The binder covers a mostly helical surface on its target that is rich in acidic side chains, with a greasy patch of phenylalanine and leucine set among them and an arginine close by. The target is a Sel1 repeat-containing protein from unclassified Hyphomicrobiales, and the sequence shown may be one domain of it. Sel1 repeats are short helical repeats that often serve as scaffolds for protein-protein contacts. The binder is a minibinder of 92 residues. Both the structures and the effects on binding described here are computed estimates; no experiment has tested them.

Target sequence: MAPSSTSSAVMGRAVIAAPAAPQSIIPGGGLDNGGIVAAPAYAPAMTPHVMEPFKSMRDAFSKGMRAYNAGDKTDAARAFAYADAQGHAMSSWKLARMYAEGDGVPHDDLKAFEYYSKIADEGDDDGPGSPNARFVANAYVALGTYFLDGIPNSYVKLDAVRARDLFEHAATLFGDPDAQYNLARMMADGVGGPKDIRQAVRWLNLAAEKNHRPSQALLGHILFAGNGVPRQAAQGLMWLSLAREGSDPSKDAWISKLRDEAFAAANENERQLATLYIDQHGKGR

Starting binder sequence: MFIYGRLRYIFSRPPSEKGKKYAIHDLEWALEVFRERGAPEELIELVEELLELVKNADGNNKKDRKKARKSLKKLSKEQKKVEKSNTSGFFR

Backbone model:
């Protein structure tokens, strides 16, 4: 039974990714406190000058994070802007995310793009071993995603060739699983460069081994169907099962749909072998 | 701008034909953007100079790579100066 060609097939075949905060798995830089929650605000009880003069970029970042976690997003953005002006990459990254999502500031993709550009330009020379490497990799992924759609009413035009290069840079130099996934999608459909399903599978495998759930789902789908590569049904079922186990059913229904369709289409021997592979993958890593 | 980080990486190694092609593409895009937004002539000339260096470069020639890296550094520095003096409008 062929998989549905509607939403799931579009996710598995289309490399024209949804734009914007598209990273389902974004490195938190070690300071992600598990959520952007509008906690009871401390700011309403304070004067307009509650944010003291900043002693340093580290001081500004600390105050910005406290304000952010307290729901005082305007004060947070001000503090992050001070730290950003001093070259603090994580503050630049927080601002980029805030503008990309309209989180405490008006949604502004062009400002987000420009903050991401700054992160990439200032941090690339430090290489994959640097403390900021994951922010730099994330910035390249975000920039590539913006070029997949362009930014309306701006100088940022759709440019699939540039998007593919930016993903390839992050995938190759930084080993970033979001980049590896996006590059693989583009290669699978020949967007921004030559079509190469075999190389796409290799990139997906690298990301899947890092527990990147969309990559596990797409890899599993391709291997189960044998689309452009020899069919490996049990391995495909294993990857689809791992992807669903680690996904959010409310956000990633397409992953569950692919997994369930593949399991229903599989024969009993394939299902049994997949169960063995799942067990072995969890223990023998 | 993001072109500087990626380009510095490309110019730090003997370039492949793939790397050279992407560098030309990135510089042509930057030139188009700078012209559309009214960049100072000095910036446009620096981008044009770097683009010609990349198009004509022998990737195995250390002198050519050094010229490209120096030109890129000069361009990055000059763009930052212009952007600081033009904070309310990206050029004009």
């Amino acid at each position: 039974m062929a998989p549905s060609s509607t939403s799931s097939a579009v996710m598995g075949r289309a490399v024209i990714a949804a734009p914007a905060a598209p990273q389902s798995i974004i490195p938190g830089g070690g300071l992600d406190n598990g959520g952007i929650v509008a906690a009871p605000a401390y700011a309403p009880a304070m004067t307009p000058h509650v944010m003291e003069p900043f002693k340093s970029m580290r001081d500004a970042f600390s105050k910005g994070m406290r304000a952010y976690n307290a729901g005082d997003k305007t004060d947070a953005a001000r503090a992050f802007a001070y730290a950003d002006a001093q070259g603090h990459a994580m503050s630049s990254w927080k601002l980029a995310r805030m503008y990309a999502e309209g989180d405490g500031v008006p949604h502004d993709d062009l400002k987000a793009f420009e903050y991401y550009s700054k992160i990439a330009d200032e941090g690339d020379d430090d290489g994959p071993g640097s403390p900021n490497a994951r922010f730099v990799a994330n910035a390249y992924v975000a920039l590539g995603t913006y070029f997949l759609d362009g930014i309306p009413n701006s100088y940022v035009k759709l440019d699939a060739v540039r998007a593919r290069d930016l993903f390839e840079h992050a995938a190759t130099l930084f080993g970033d699983p979001d980049a590896q996934y996006n590059l693989a999608r583009m290669m699978a459909d020949g967007v921004g460069g030559p079509k190469d399903i075999r190389q796409a599978v290799r990139w997906l495998n690298l990301a899947a081994e890092k527990n990147h759930r969309p990559s596990q789902a797409l890899l599993g789908h391709i291997l189960f169907a044998g689309n452009g590569v020899p069919r490996q049904a049990a391995q495909g079922l294993m990857w689809l099962s791992l992807a669903r186990e680690g996904s959010d059913p409310s956000k990633d229904a397409w992953i569950s749909k692919l997994r369930d369709e593949a399991f229903a289409a599989a024969n009993e021997n394939e299902r049994q072998l997949a169960t063995l592979y799942i067990d072995q993958h969890g223990k023998g890593r | 701008m993001f072109i500087y980080g990626r380009l510095r990486y490309i110019f730090s190694r003997p370039p492949s034909e793939k790397g050279k092609k992407y560098a030309i593409h990135d510089l042509e895009w930057a030139l188009e953007v700078f012209r559309e937004r009214g960049a100072p002539e000095e910036l446009i000339e620096l981008v044009e100079e770097l683009l010609e260096l990349v198009k004509n470069a022998d990737g195995n020639n250390k002198k050519d790579r050094k010229k490209a890296r120096k030109s890129l550094k000069k361009l990055s520095k000059e763009q930052k100066k212009v952007e600081k003096s033009n904070t309310s409008g990206f050029f004009r």

In the starting model, the binder's first helix lies along the target's acidic stretch. Phe2 fills the greasy patch formed by the target's Phe113, Ser117, Leu143, Phe147 and Leu166, while Arg6 and Arg8 form salt bridges with the target's Asp165 and Asp125. The second helix brings His25 to the target's Asp159 and Arg162, and Trp29 to its Phe113, Phe147, Tyr155 and Arg162. Each variant below is compared with the running best, which at first is this starting design.

The first variant combines Tyr4 to Arg, Tyr9 to Asp and Lys80 to Asn. In the binder's first helix, Tyr4 makes a backbone hydrogen bond to the target's Asp121 and rests against it, and Tyr9 packs against the target's His169 and Leu173. Lys80, in the fourth helix, grazes the target's Glu122. The variant is a far poorer predicted binder, and the running best stays. Arg4 keeps its contacts and adds a salt bridge with Asp121, but Asp9 only grazes the target's Asp124 and His169, and Asn80 has no steady contact. A likely contributor is position 9, where an aromatic ring gives way to a negative charge near an acidic residue.

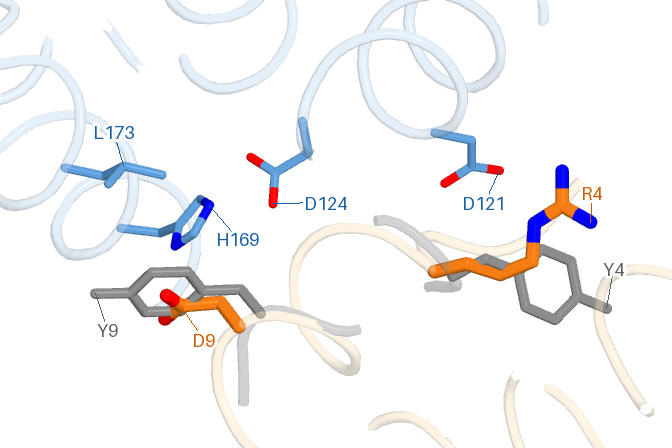
Tyr9 to Asp and Tyr4 to Arg, with the old side chains in gray, the new ones in orange and the target's Asp121, Asp124, His169 and Leu173 in blue. Throughout, dashed lines are the polar contacts of just the one model drawn; the text goes by what most predictions agree on, which may be fewer bonds.

The next variant carries Met1 to Arg, Arg6 to Asn and Tyr22 to Trp. Met1 lightly contacts the target's Ser117 and Asp121. Arg6 packs against the target's Tyr140 and His169 and forms a salt bridge with its Asp165, which Tyr22, in the second helix, also packs against. This combination is predicted to bind much more weakly, so it is set aside. The model does not settle on a dependable arrangement, and no new contacts can be read from it. Loss of the positive charge at position 6, next to Asp165, probably plays a part.

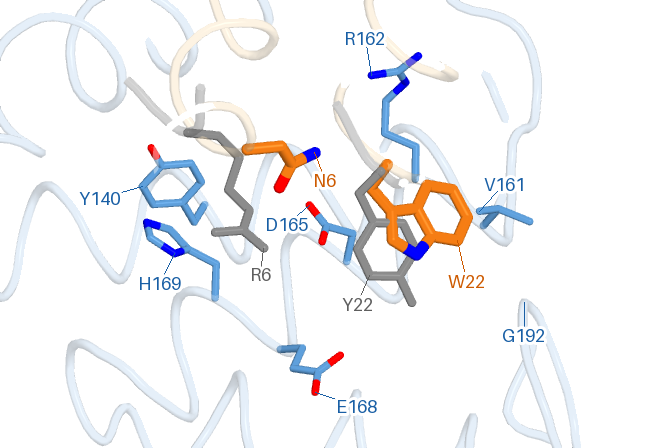
Arg6 to Asn and Tyr22 to Trp, with the variant laid onto the earlier design's pose and the target's Tyr140, Val161, Arg162, Asp165, Glu168, His169 and Gly192 drawn.

Arg8 to Asp and Asp26 to Asn come together in the following variant. The side chain of Arg8 hydrogen-bonds to the backbone of the target's Asp121 and forms a salt bridge with its Asp125. Asp26, in the second helix, pairs with the target's Arg162 but also sits near Asp165, a like charge. Binding is predicted to diminish greatly, and the running best is unchanged. The new contacts cannot be read with confidence. An aspartate at position 8 would face acidic residues where an arginine had paired with them, which may account for part of the loss.

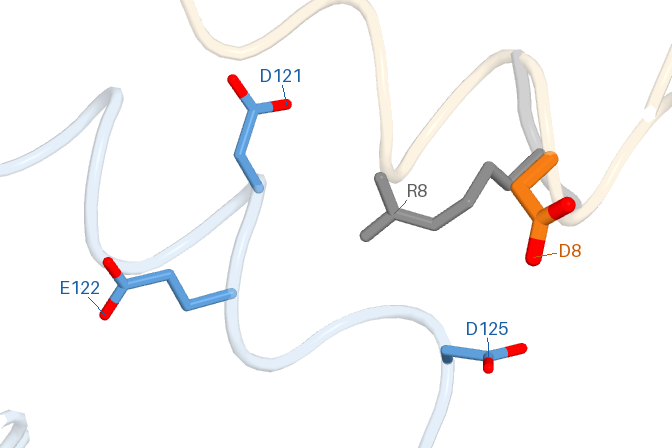
Arg8 to Asp, with the target's Asp121, Glu122 and Asp125 drawn.

Another variant tests Arg6 to Gln, Tyr22 to Gln and Lys80 to Pro. The old residues are those already met: Arg6 on the target's Tyr140, His169 and Asp165, Tyr22 against Asp165, and Lys80 grazing Glu122. The set is expected to hurt binding badly and is not kept. Here too the modeled placement is unreliable. Glutamine is polar but uncharged, so it cannot replace the salt bridge between Arg6 and Asp165; how much the other replacements add is unknown.

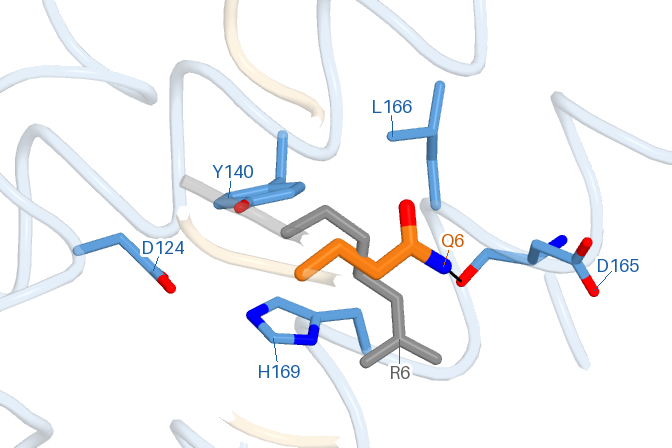
Arg6 to Gln, with the target's Asp124, Tyr140, Asp165, Leu166 and His169 drawn.

His25 to Tyr is then paired with Phe90 to Leu. His25 hydrogen-bonds to the target's Asp159, packs against Val161 and Arg162, and makes a backbone hydrogen bond to Arg162. Phe90, in the C-terminal loop, packs against the target's Tyr155. The pair makes a poorer predicted binder, and neither replacement is carried forward. Tyr25 keeps the bond to Asp159 and the packing, though not the backbone bond, and Leu90 still rests against Tyr155. These largely preserved contacts do not explain the result.

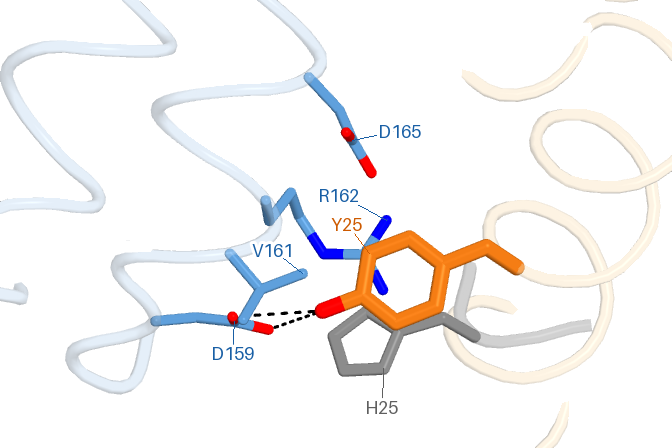
His25 to Tyr, with the target's Asp159, Val161, Arg162 and Asp165 drawn.

Phe90 to Leu appears again, this time beside Tyr22 to Met. Tyr22 packs against the target's Asp165, and Phe90 against its Tyr155. This variant is a better predicted binder, and both replacements enter the running best. Met22 and Leu90 keep the contacts of the residues they replace. Elsewhere, Phe2 gains a backbone hydrogen bond to the target's Ser117 and Arg8 a salt bridge with its Asp121, while Tyr4 loses its backbone bond to Asp121. The added charge pairing at Arg8 may help, but the gain belongs to the pair and cannot be divided.

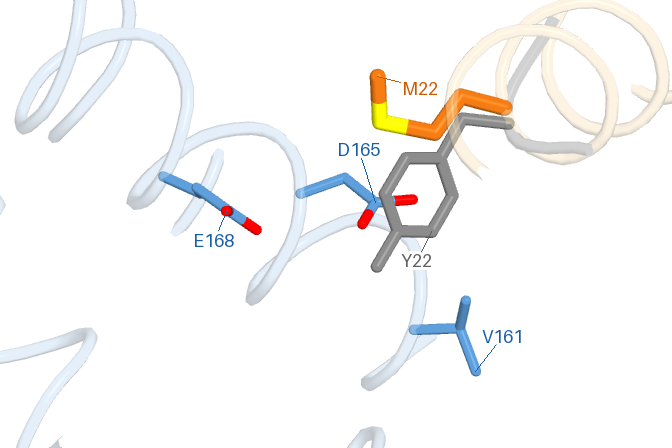
Tyr22 to Met, with the target's Val161, Asp165 and Glu168 drawn.

On this new background, one variant makes Met1 to Ser and Tyr4 to Phe. Both old residues now touch the target only lightly, Met1 at Ser117 and Asp121 and Tyr4 at Asp121. Even so, the variant is predicted to bind far more weakly and is dropped. Ser1 packs against Asp121, and Phe4 grazes it much as Tyr4 did. Phe2 loses its backbone bond to the target's Ser117, and Leu90 its packing against Tyr155. The contacts at the replaced positions do not account for so large a drop.

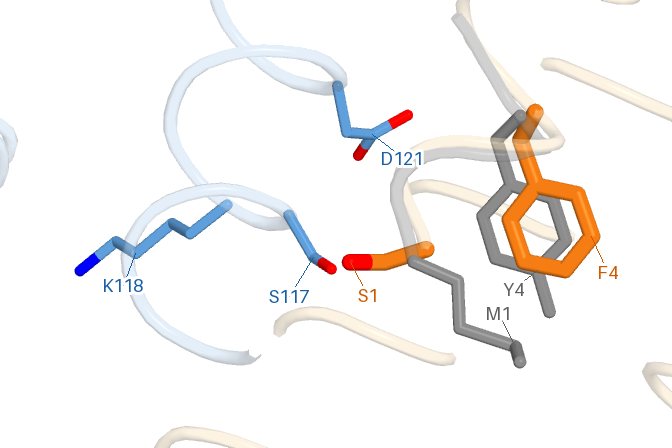
Met1 to Ser and Tyr4 to Phe, with the target's Ser117, Lys118 and Asp121 drawn.

Arg6 to Asp joins Arg37 to Ala in the variant after that. In the running best, Arg6 packs against the target's Tyr140, Leu166 and His169, and Arg37, late in the second helix, packs against Tyr155. The prediction is a large loss of binding, and the running best holds. No trustworthy contacts emerge for the new residues. Reversing the charge at position 6 would place an acidic side chain near the target's Asp165, a plausible source of repulsion, though the loss of Arg37 may matter too.

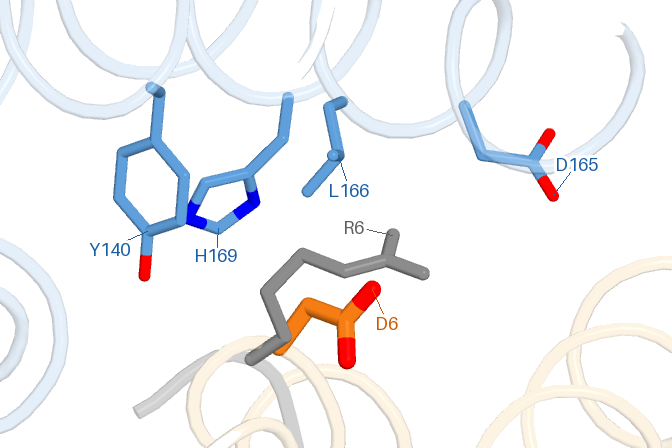
Arg6 to Asp, with the variant laid onto the earlier design's pose and the target's Tyr140, Asp165, Leu166 and His169 drawn.

Position 25 returns with His25 to Asn, alongside Arg37 to Tyr. His25 hydrogen-bonds to the target's Asp159 and Arg162 and packs against the latter, while Arg37 still rests against Tyr155. Together the replacements are expected to hurt binding, though less severely than the previous pair, and they are not kept. Asn25 only skims Arg162, whereas Tyr37 keeps the packing against Tyr155. Ser76 gains a hydrogen bond to the target's Asp121, but Phe2 loses its backbone bond to Ser117. The smaller asparagine, which no longer reaches Asp159, is a likely weakness.

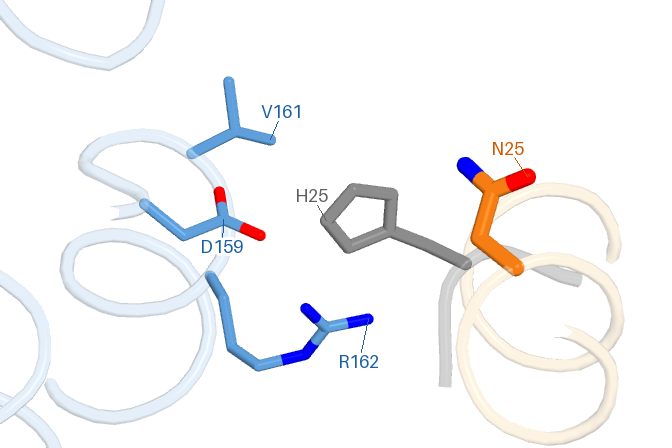
His25 to Asn, with the target's Asp159, Val161 and Arg162 drawn.

His25 to Tyr is then tried on the current background, with Ala68 to Leu and Ser88 to Gly. His25 makes the contacts just described; Ala68, in the fourth helix, and Ser88, in the C-terminal loop, have no steady contact with the target. This variant is predicted to bind more tightly, and all three replacements are carried forward. Tyr25 hydrogen-bonds to the target's Asp159 and packs against it and Arg162, while Leu68 and Gly88 remain clear of the target. Lys73 gains a salt bridge with the target's Asp125, and Arg6 a backbone bond to Tyr140. The new charge pair may contribute. Since the same tyrosine accompanied a loss when Tyr22 was still present, its value may depend on its surroundings, or the gain may owe something to the other replacements.

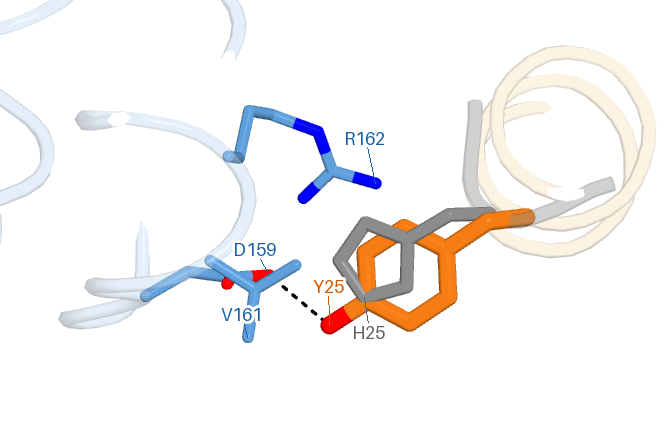
His25 to Tyr, with the target's Asp159, Val161 and Arg162 drawn.

Phe2 to Ile, Lys80 to Gly and Phe91 to Thr form the next variant. Phe2 sits in the target's greasy patch, Lys80 now forms a salt bridge with Glu122, and Phe91, near the C-terminus, packs against Glu114 and Tyr155. The combination is a much poorer predicted binder and goes no further. Ile2 merely brushes Asp121, Gly80 has no steady contact, and Thr91 touches Leu110 and Glu114 only lightly. Arg92 also loses its salt bridge with the target's Asp108. The loss of aromatic bulk at positions 2 and 91 probably contributes, along with the missing lysine charge.

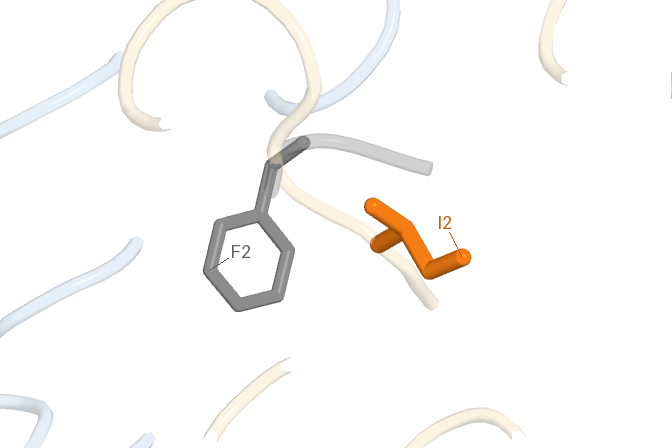
Phe2 to Ile, with the old binder laid onto the new pose and no target residue close enough to be drawn.

A further variant brings Met22 to Phe, Tyr25 to Arg and Phe91 to Ile. Met22 packs against the target's Asp165, Tyr25 bonds to Asp159 and lies against Arg162, and Phe91 packs against Glu114 and Tyr155. Binding is predicted to fall sharply, leaving the running best in place. Phe22 reaches both Val161 and Asp165, and Arg25 forms a salt bridge with Asp159, but Ile91 has no steady contact. Arg25 also sits near the target's Arg162, and that like charge may offset the new salt bridge.

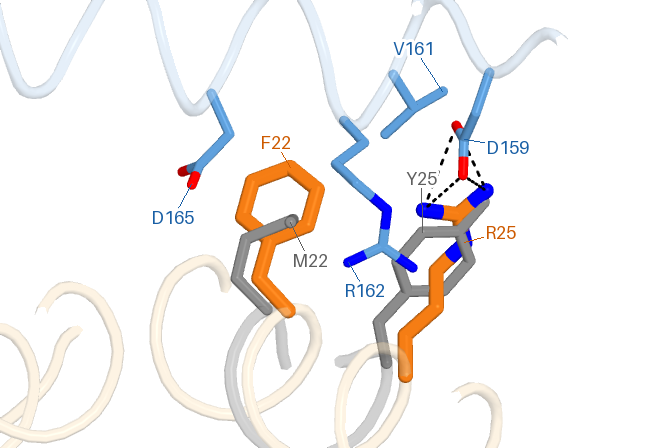
Tyr25 to Arg and Met22 to Phe, with the target's Asp159, Val161, Arg162 and Asp165 drawn.

Three ring-bearing residues change in the variant with Phe2 to Leu, Trp29 to His and Phe91 to Val. Phe2 occupies the greasy patch, Trp29 packs against the target's Phe147, Tyr155 and Arg162, and Phe91 against Glu114 and Tyr155. The outcome is a far weaker predicted binder, which is discarded. The complex is not modeled dependably enough to describe new contacts. All three replacements are smaller than the residues they displace, so lost packing is a reasonable suspicion, with no way to apportion it.

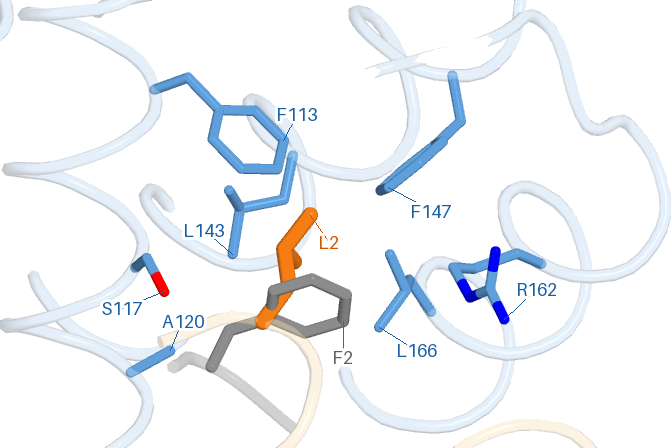
Phe2 to Leu, with the variant laid onto the earlier design's pose and the target's Phe113, Ser117, Ala120, Leu143, Phe147, Arg162 and Leu166 drawn.

Charge is rearranged by Arg8 to Lys, Met22 to Arg and Lys73 to Tyr. Arg8 forms salt bridges with the target's Asp121 and Asp125 and hydrogen-bonds to the backbone of Asp121; Met22 packs against Asp165; Lys73 pairs with Asp125. The variant is expected to hurt binding strongly, and the running best remains. Lys8 keeps only the salt bridge with Asp125, Arg22 gains one with Asp165, and Tyr73 has no steady contact. Weaker charge pairing around Asp121 and Asp125 may outweigh the new pair at position 22.

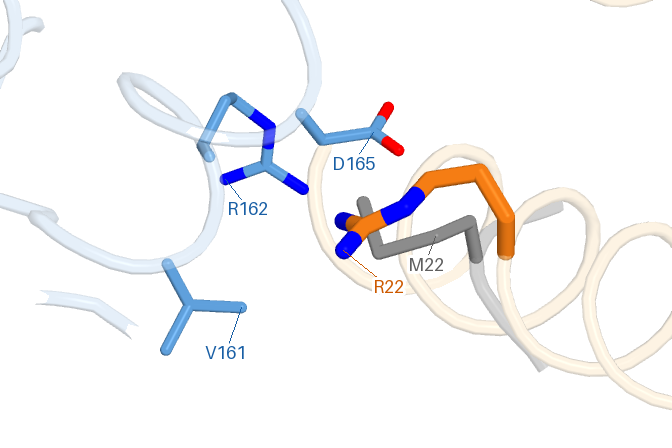
Met22 to Arg, with the target's Val161, Arg162 and Asp165 drawn.

Phe2 to Met is accompanied only by Glu45 to Ser, in the third helix. Phe2 fills the greasy patch and makes its backbone bond to the target's Ser117, while Glu45 has no steady contact. The pair is a poorer predicted binder, by a plain rather than a large margin, and is not adopted. Met2 packs only against Ser117, and Ser45 stays out of contact. Arg8 loses its salt bridge with Asp121, and Ser76 its hydrogen bond there. Methionine is nonpolar but lacks the aromatic ring, which probably explains some of the lost packing.

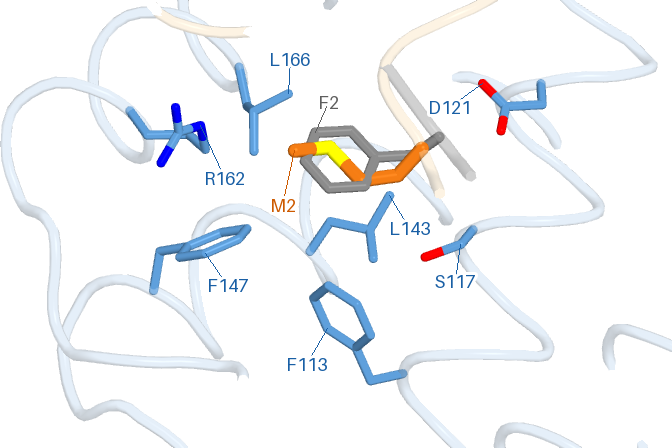
Phe2 to Met, with the target's Phe113, Ser117, Asp121, Leu143, Phe147, Arg162 and Leu166 drawn.

The second helix and the C-terminal loop change together in Tyr25 to Trp, Val33 to Phe and Phe91 to Lys. Tyr25 bonds to the target's Asp159, Val33 packs against Tyr155, and Phe91 against Glu114 and Tyr155. Predicted binding is greatly diminished, so the running best stands. Trp25 packs against Val161 and Asp165 and makes a backbone bond to Arg162, but loses the hydrogen bond to Asp159. Phe33 still packs against Tyr155, while Lys91 finds no steady contact. The lost bond at position 25 and the lost aromatic packing at 91 are both plausible causes.

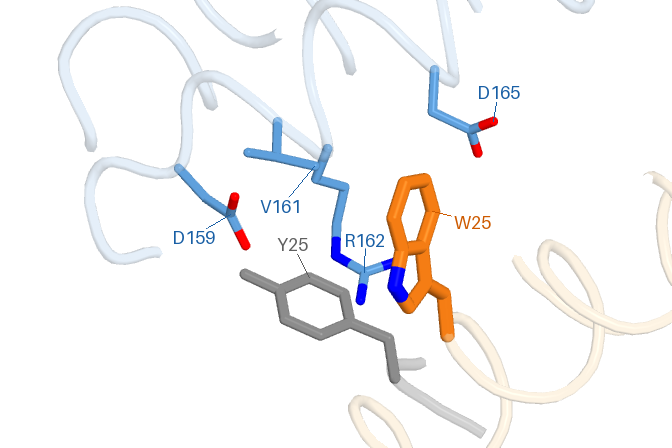
Tyr25 to Trp, with the target's Asp159, Val161, Arg162 and Asp165 drawn.

Arg6 to Tyr and Tyr25 to Leu make up another variant. Arg6 packs against the target's Tyr140 and His169, forms a salt bridge with Asp165 and makes a backbone bond to Tyr140; Tyr25 bonds to Asp159 and packs against Arg162. This pair is predicted to bind far more weakly and is rejected. The model gives no dependable contacts for either new residue. Tyrosine cannot supply the charge that pairs with Asp165, and leucine cannot hydrogen-bond to Asp159 through its side chain, so either loss could contribute.

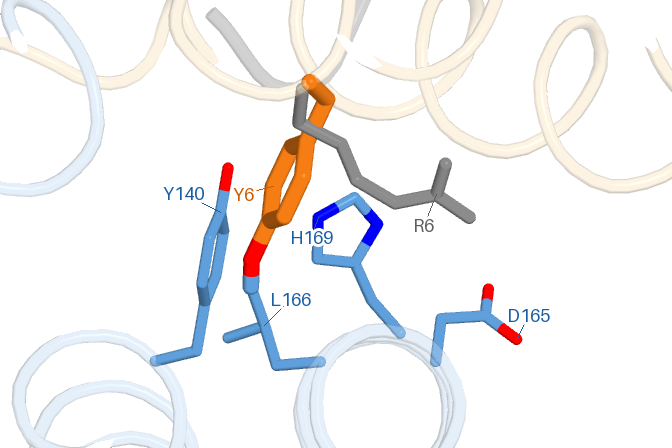
Arg6 to Tyr, with the target's Tyr140, Asp165, Leu166 and His169 drawn.

With no further variants to compare, the overall best is the design carrying Tyr22 to Met, His25 to Tyr, Ala68 to Leu, Ser88 to Gly and Phe90 to Leu. It is a far better predicted binder than the starting design.

Final binder sequence: MFIYGRLRYIFSRPPSEKGKKMAIYDLEWALEVFRERGAPEELIELVEELLELVKNADGNNKKDRKKLRKSLKKLSKEQKKVEKSNTGGLFR

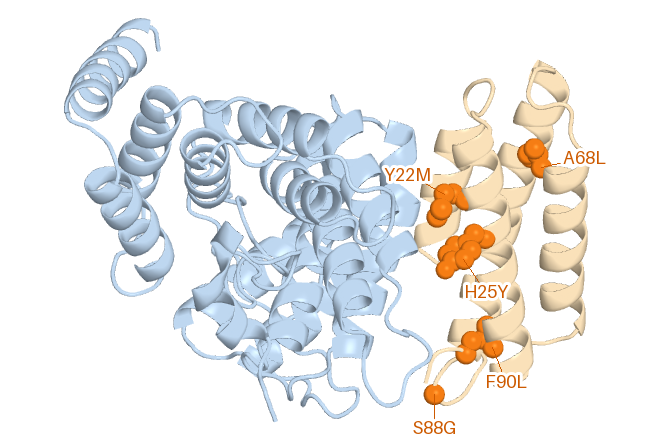
The whole final complex, with the target in pale blue, the binder in pale orange and the side chains that differ from the start shown as orange spheres.

Taken together, the predictions favor a binder that meets this target's acidic surface with positive charge and its greasy patch with an aromatic ring. Position 2 favors phenylalanine: isoleucine, leucine and methionine all appear in poorer variants, and the methionine case is the most telling because its partner lies away from the interface. Position 6 favors arginine, beside the target's Asp165; asparagine, glutamine, aspartate and tyrosine all accompany large losses. Arginine also looks best at position 8, near Asp121 and Asp125, where aspartate and even lysine come with large losses. None of the replacements at 6 or 8 was tested alone.

In the second helix, position 22 favors methionine against Asp165. Tryptophan, glutamine, phenylalanine and arginine there all come in far poorer combinations, so neither an aromatic ring nor a matching charge is enough to ensure a gain. Position 25 favors tyrosine, which can bond to Asp159 and pack against Arg162, but only with methionine already at 22 did it accompany a gain. Asparagine, arginine, tryptophan and leucine fare worse in their combinations. Trp29 and Val33 contact the target's Tyr155 and are sensibly kept, though the evidence there is thin.

Toward the C-terminus, position 91 favors phenylalanine against Glu114 and Tyr155; threonine, isoleucine, valine and lysine all accompany large losses. Lysines at 73 and 80 pair with Asp125 and Glu122, and are best left in place, although their own contributions are not isolated. The main things to avoid are new negative charge facing the acidic stretch, positive charge crowding the target's Arg162, and small or nonaromatic side chains where a phenylalanine fills the surface.